A phenylalanine on a β-strand, with helices and several aspartates nearby, marks the site on this target, a bacterial endonuclease domain-containing protein. The binder is a nanobody. Every structure and binding effect here is computed rather than measured.

Target: MDKVFNRKEQVPIRRELRNHPTAAEASLWYRLRGSRLGVKFRRQHGIGPYVVDFYCPTARLAIELDGDSHCSQEVAKRDSMRQAWMEAQGVRVLRFLNDDVFNDIEAVLAVIHDILG

Starting nanobody: QVQLVESGGGVVQPGRSLRLSCAASGSISSFNIVGWYRQAPGKQRELVASISISGKVTNYADSVKGRFTISRDNSKNTMYLQMNSLKPEDTAVYYCYAKNLVYRLGSSESSYKYWGQGTQVTVSS

Backbone model:
């Protein structure tokens, strides 16, 4: 099971991996899977033209994890339109930083539980 | 924009109780989690208790479970920590805090935390 990362040649890709690491998604999934909050979540779920990190069908709740809250005006506008489209379909969207998942997973789960409730 | 002010600290004997209060001077409706941390001399700041905005979800450090109770009074913009059966190891500065963990991309206030100034609790044998 060998993976080779070439740091010098993939700086933009490494930044994206750093800003949205698989480890944060895996950590939250471990706490959500198996209906551990009383409802079922799915990973990498398609909603129209978009894919969200986690989705609860019964609550119509999408969860997104991000590595960095700062971005260009263009990226922020595109993301706002994406979220507005999902909300028009009756889907609620929660966004968390990867760092909050790493450093304060219980708080992240408490927020999700409150929304489900 | 929110200021948190703790009160209720003091010096007490082991086995006694104290009730800490944390009053917010602004709206706390945007905060998802509020709670208490403590820091003993020479130690790292540690979580004591937290409570979600709805009041439905609480978390406690193992060392205080069964002895401490966190609560909130939304009408007074205040939260409380009832500390029963106090022990010398509970001696610390107690800080209240409030967090917002949910954000939108491109926001300058995506994830933030406010701290109070701290209140001393001393349990002396």
């Amino acid at each position: 099971m060998d993976k080779v990362f070439n740091r010098k040649e993939q700086v933009p890709i490494r930044r994206e991996l750093r800003n949205h690491p698989t480890a944060a998604e895996a950590s939250l999934w471990y706490r959500l899977r198996g209906s551990r909050l009383g409802v079922k979540f799915r990973r990498q779920h398609g909603i129209g033209p978009y894919v969200v990190d986690f989705y609860c069908p019964t609550a119509r709740l999408a969860i997104e994890l991000d590595g960095d809250s700062h971005c260009s005006q263009e990226v922020a506008k595109r993301d706002s339109m994406r979220q507005a489209w999902m909300e028009a379909q009756g889907v609620r969207v929660l966004r968390f930083l990867n760092d909050d998942v790493f450093n304060d997973i219980e708080a992240v789960l408490a927020v999700i539980h409150d929304i489900l409730g | 924009q929110v200021q948190l002010v703790e009160s209720g600290g003091g010096v007490v004997q082991p086995g006694r109780s104290l009730r800490l209060s944390c009053a917010a001077s602004g709206s706390i409706s945007s905060f998802n989690i509020v709670g208490w941390y403590r820091q003993a001399p020479g130690k790292q700041r540690e979580l004591v208790a937290s409570i979600s905005i709805s009041g439905k979800v609480t978390n406690y450090a193992d060392s205080v479970k069964g002895r401490f109770t966190i609560s909130r009074d939304n009408s007074k913009n205040t939260m409380y920590l009832q500390m029963n059966s106090l022990k010398p190891e509970d001696t610390a500065v107690y800080y209240c805090y409030a967090k917002n963990l949910v954000y939108r991309l491109g926001s300058s206030e995506s994830s933030y935390k406010y701290w109070g100034q701290g209140t001393q609790v001393t349990v002396s044998s």

Numbering runs sequentially along each chain, without an antibody scheme. Substitutions are always in the binder, and each mutant is built from and compared with the best design so far. Substitutions carry forward only where stated.

## Mutant 1

Ile33 in CDR1 rests against the target's helical Ala107 and Val111. What does shortening it with p.Ile33Val do?

Result: Computed binding hardly changes. Val33 keeps only the Ala107 contact, so reaching Val111 from here seems dispensable.

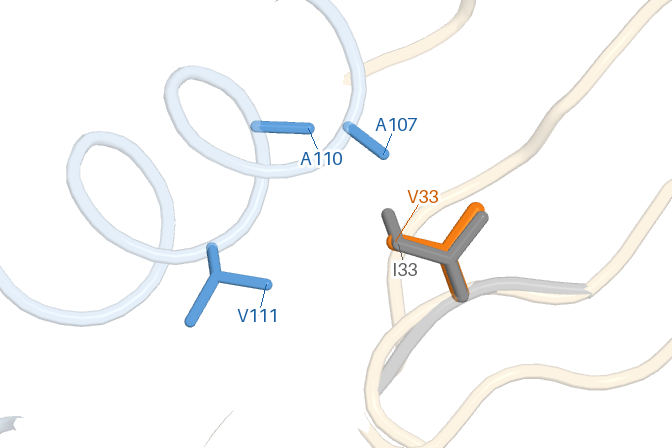
p.Ile33Val beside target Ala107 and Val111, with the old side chain gray, the new one orange and target residues blue. Each close-up shows one of several predicted models, with close polar atoms joined by dashes; the discussion ignores those that don't recur across predictions.

## Mutant 2

Ser52 and Ser54 in CDR2 hydrogen-bond to target Asp114. How does p.Ser52Arg with p.Ser54Asn fare?

Result: It ranks about the same. In a different pose, Arg52 forms salt bridges with target Asp100 and Asp104, and Asn54 bonds to the backbone of target Asn103. One polar network may simply replace another.

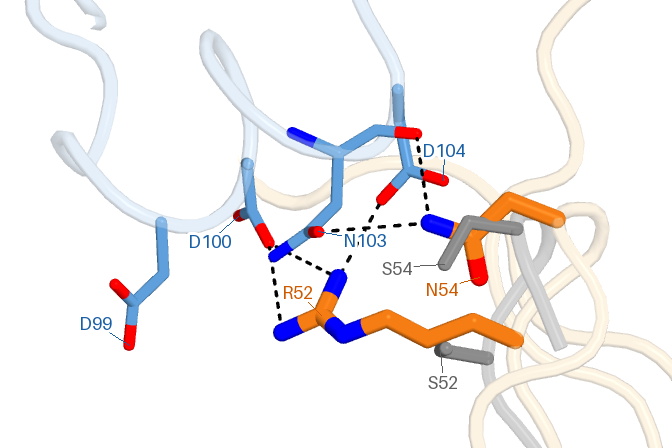
p.Ser52Arg and p.Ser54Asn with target Asp100, Asn103 and Asp104.

## Mutant 3

In CDR3, Leu101 nestles among target Phe96, Asp100 and Ala107, while Ser107 grazes target Ser69. What follows from p.Leu101Trp and p.Ser107Thr?

Result: Predicted affinity falls. No reliable pose emerges, so contacts cannot explain why. Tryptophan may be too bulky here, though its effect is not isolated.

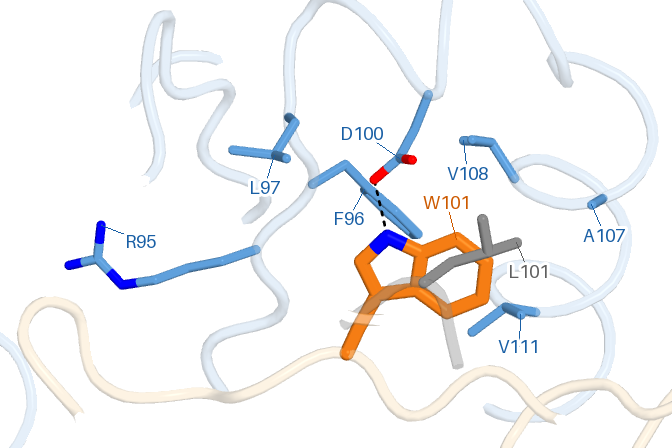
p.Leu101Trp with target Phe96, Asp100 and Ala107.

## Mutant 4

Lys56 in CDR2 only brushes target Asp114 and Gly117. Does p.Lys56Arg matter?

Result: The ranking holds steady. Arg56 gains a salt bridge with Asp114 and a hydrogen bond to its backbone, perhaps offset by the cost of shedding water.

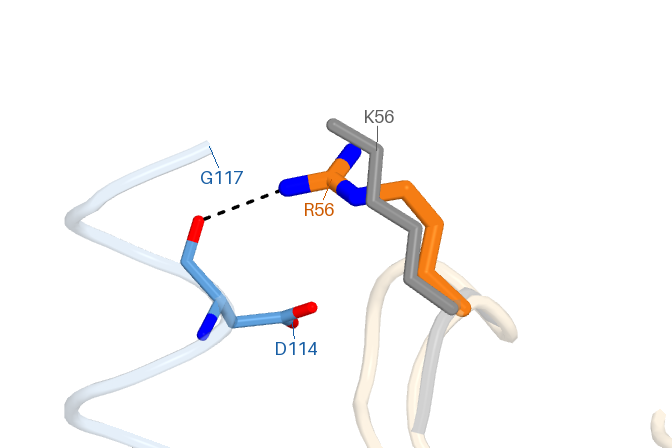
p.Lys56Arg with target Asp114 and Gly117.

## Mutant 5

In CDR3, Lys99 pairs with target Asp104. Tyr103 hydrogen-bonds to target Asp66, lies along Ser69, Phe96 and Leu97, and joins Arg95 backbone to backbone. What do p.Lys99Arg and p.Tyr103Arg do together?

Result: Computed binding goes up, and both carry forward. The pose shifts, with Arg99 pairing with target Asp100. Arg103 forms a salt bridge with target Asp66 and keeps the backbone bond, although it sits near the like-charged Arg95. Matching the acidic surface probably helps, but neither substitution can be credited alone.

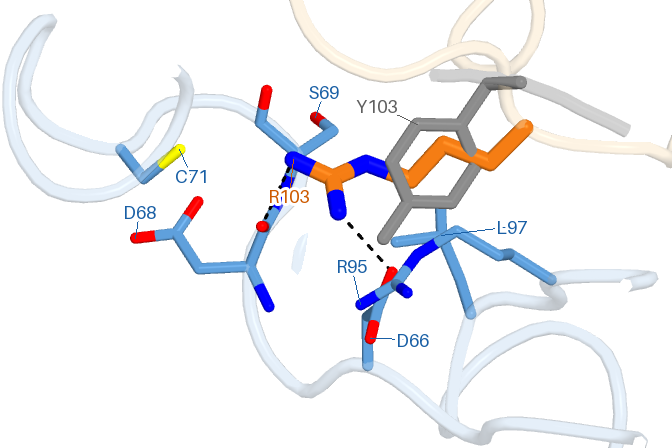
p.Tyr103Arg with target Asp66, Asp68, Ser69 and Arg95.

## Mutant 6

In CDR3, Gly106 now has no lasting contact, while Ser111 hydrogen-bonds to target Ser69 and the backbone of target Val11. What happens with p.Gly106Phe and p.Ser111Leu?

Result: The pair is predicted to strengthen binding and is kept. Phe106 meets the target's helical Ala76, and Leu111 leans on Ser69. Added nonpolar contact plausibly outweighs the lost hydrogen bonds.

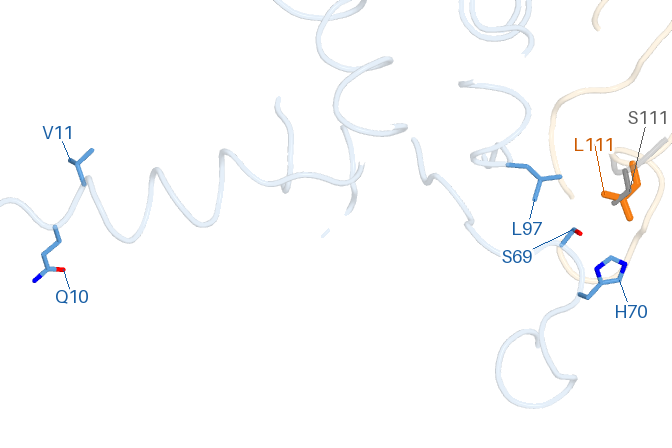
p.Ser111Leu with target Val11, Ser69 and Leu97.

## Mutant 7

Leu101 still touches target Phe96, Asp100 and Ala107. Does switching isomers with p.Leu101Ile make a difference?

Result: Predicted affinity rises, and Ile101 stays. It retains those contacts and adds target Asp104, suggesting that branching nearer the backbone fits this spot more closely.

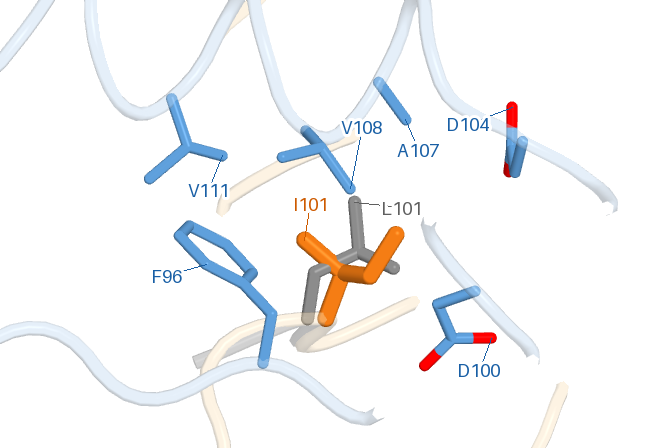
p.Leu101Ile with target Phe96, Asp100, Asp104 and Ala107.

## Mutant 8

Ile101 touches target Phe96, Asp100, Asp104 and Ala107, and Arg103 pairs with target Asp66. What comes of restoring the starting residues with p.Ile101Leu and p.Arg103Tyr?

Result: This mutant ranks far worse. Leu101 trades target Asp104 for Val111, Tyr103 cannot form the salt bridge, and binder Val102 loses target Phe96. Poorer fit and lost charge pairing may both contribute.

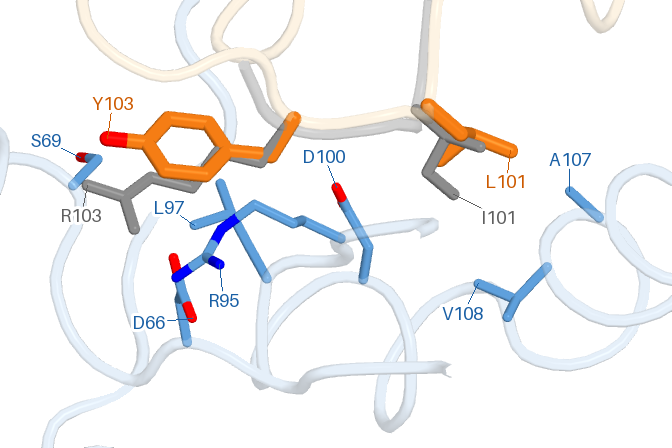
p.Ile101Leu and p.Arg103Tyr with target Asp66, Arg95, Asp100 and Ala107.

## Mutant 9

Ser52 hydrogen-bonds to target Asp114. What does the extra methyl group of p.Ser52Thr do?

Result: Predicted affinity stays level. Thr52 keeps the bond and also touches target Ala110, apparently too small an addition to register.

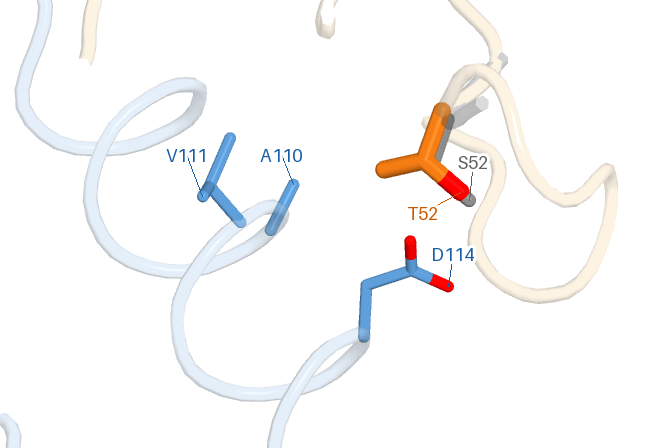
p.Ser52Thr with target Ala110 and Asp114.

## Mutant 10

In CDR3, Val102 sits against target Leu94 and Phe96, and Leu105 against target Asp79, Ser80 and Arg95. How do p.Val102Ile and p.Leu105Pro fare?

Result: The ranking barely moves. Ile102 exchanges Phe96 for target Val111, and Pro105 loses Arg95. The substitutions could each be neutral or could cancel out.

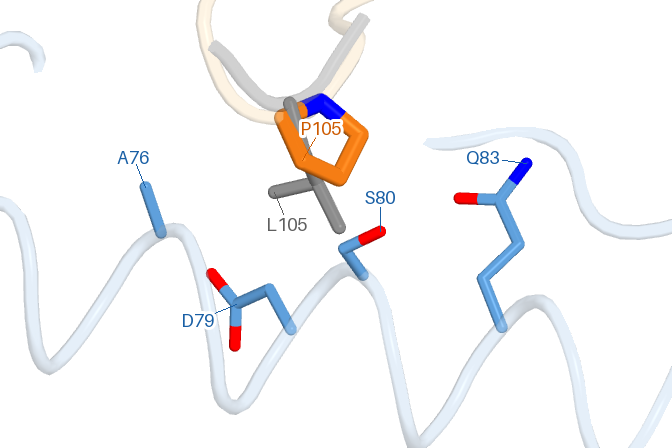
p.Leu105Pro with target Asp79 and Ser80.

## Mutant 11

Ser52 bonds to target Asp114, and Lys56 now bonds to the backbone of target Gly117. What if p.Ser52Thr comes with p.Lys56Ser?

Result: Computed binding is essentially unchanged. Both new residues hydrogen-bond to Asp114. Lysine, arginine and serine perform similarly at position 56, so its charge seems unimportant.

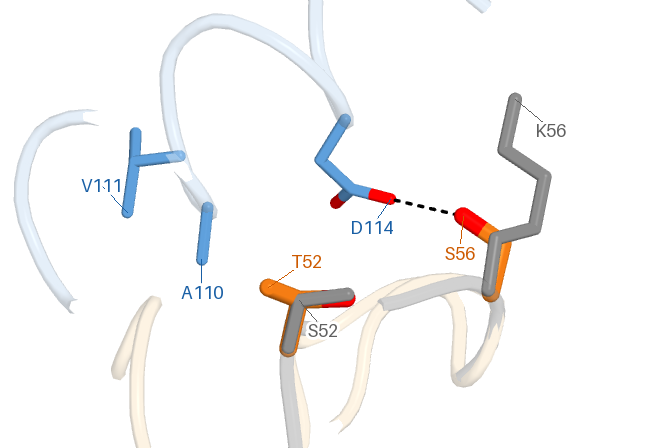
p.Ser52Thr and p.Lys56Ser with target Ala110 and Asp114.

## Mutant 12

Asn32 in CDR1 touches target Val111. How is the aromatic ring of p.Asn32Tyr received?

Result: It is predicted to weaken binding. Tyr32 finds no new partner, and binder Ile101 loses target Phe96. The ring may disturb the seating of CDR3.

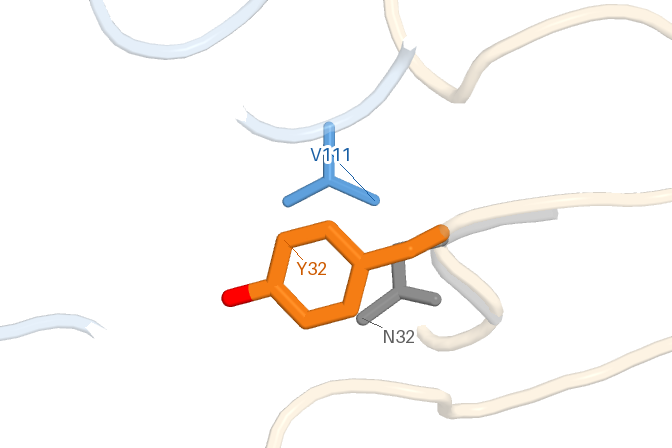
p.Asn32Tyr with target Val111.

## Mutant 13

Ser30 in CDR1 has no consistent partner, Ser52 and the Ile53 backbone bond to target Asp114, and Val102 meets target Leu94 and Phe96. What is the combined effect of p.Ser30Asn, p.Ser52Thr, p.Ile53Arg and p.Val102Ile?

Result: The mutant ranks better, and all four carry forward. Ile102 reaches target Val111 while keeping Leu94 and Phe96, and Thr52 adds target Ala110. Asn30 remains unengaged, and Arg53 merely skims Asp114. Broader nonpolar contact is a plausible cause, but Thr52 alone and Ile102 with Pro105 are neutral in earlier mutants, so the source is uncertain.

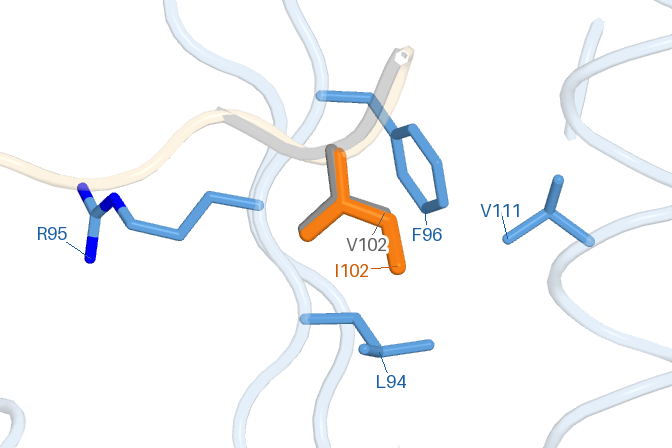
p.Val102Ile with target Leu94, Phe96 and Val111.

## Mutant 14

Phe106 lies against target Ala76 and Ser80, while Ser110 in CDR3 just reaches target Leu97 and Asp100. What do p.Phe106Tyr and p.Ser110Lys bring?

Result: Computed binding goes down. Tyr106 adds target Lys77, Lys110 grazes target His70, and binder Leu111 moves from target Ser69 to Leu97. These contacts offer no clear explanation.

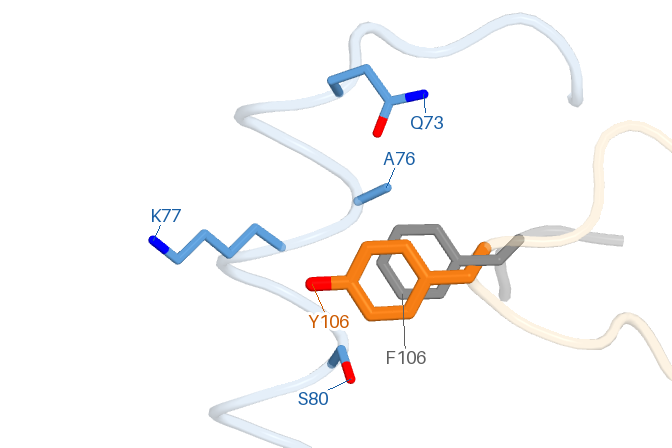
p.Phe106Tyr with target Ala76, Lys77 and Ser80.

## Mutant 15

Arg99 now forms salt bridges with target Asp100 and Asp104. How does p.Arg99Tyr compare?

Result: Predicted affinity falls. Tyr99 touches target Val11 and hydrogen-bonds to Asp100, but a neutral hydroxyl probably cannot replace a positive charge between carboxylates.

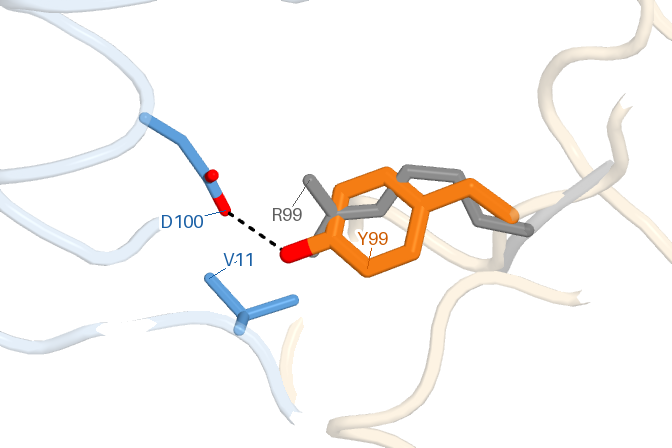
p.Arg99Tyr with target Val11 and Asp100.

## Mutant 16

Arg103 pairs with target Asp66, and Leu111 rests on target Ser69. Where does p.Arg103Tyr with p.Leu111Asn rank?

Result: It ranks worse. Both new residues hydrogen-bond to Ser69 and Tyr103 touches target Phe96, but the salt bridge disappears and binder Phe106 loses target Ser80. As in mutant 8, charge at 103 appears valuable, though neither mutant isolates it.

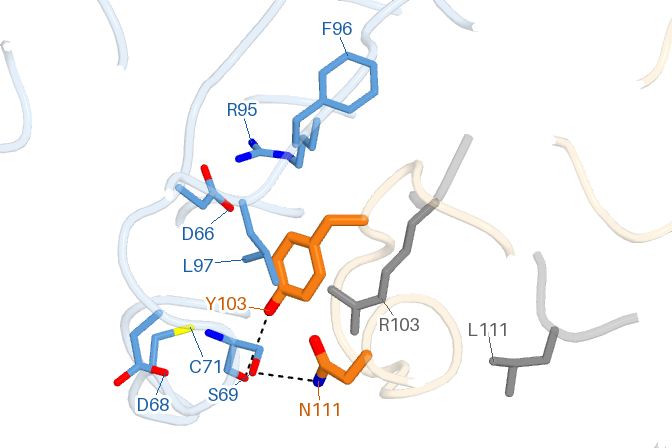
p.Arg103Tyr and p.Leu111Asn with target Asp66, Ser69, Arg95 and Phe96.

## What the target wants

The best design overall is mutant 13, which ranks far better than the start and has a confidently predicted interface. It carries p.Ser30Asn, p.Ser52Thr, p.Ile53Arg, p.Lys99Arg, p.Leu101Ile, p.Val102Ile, p.Tyr103Arg, p.Gly106Phe and p.Ser111Leu.

Final nanobody: QVQLVESGGGVVQPGRSLRLSCAASGSISNFNIVGWYRQAPGKQRELVASITRSGKVTNYADSVKGRFTISRDNSKNTMYLQMNSLKPEDTAVYYCYARNIIRRLFSSESLYKYWGQGTQVTVSS

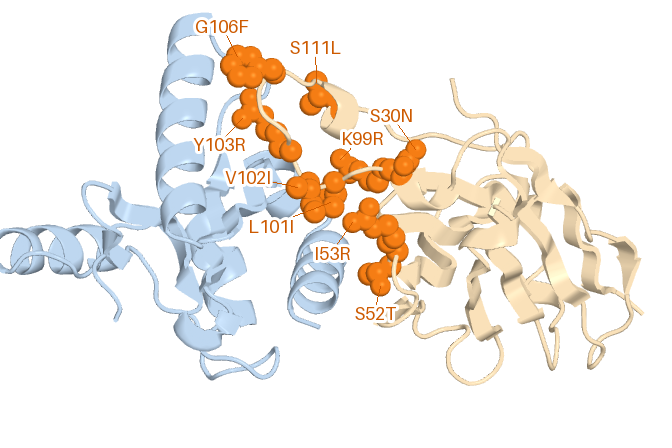
The final complex, with the target pale blue, the binder pale orange and side chains that differ from the start as orange spheres.

The predictions favor a CDR3 with a branched aliphatic center flanked by positive charges. Binder Ile101 and Ile102 cover target Phe96 and Val111. Arg99 pairs with target Asp100 and Asp104, while Arg103 pairs with target Asp66 and holds the backbone of target Arg95. Nonpolar Phe106 and Leu111, favored as a pair, extend the binder's reach to target Ala76, Ser80 and Ser69. In CDR2, small hydroxyl side chains at 52 and 54 suit target Asp114, and position 56 is tolerant.

The predictions disfavor tyrosine at binder positions 32 and 99. With less certainty, since other substitutions accompany them, they also disfavor tryptophan at 101, tyrosine at 103, and Tyr106 with Lys110.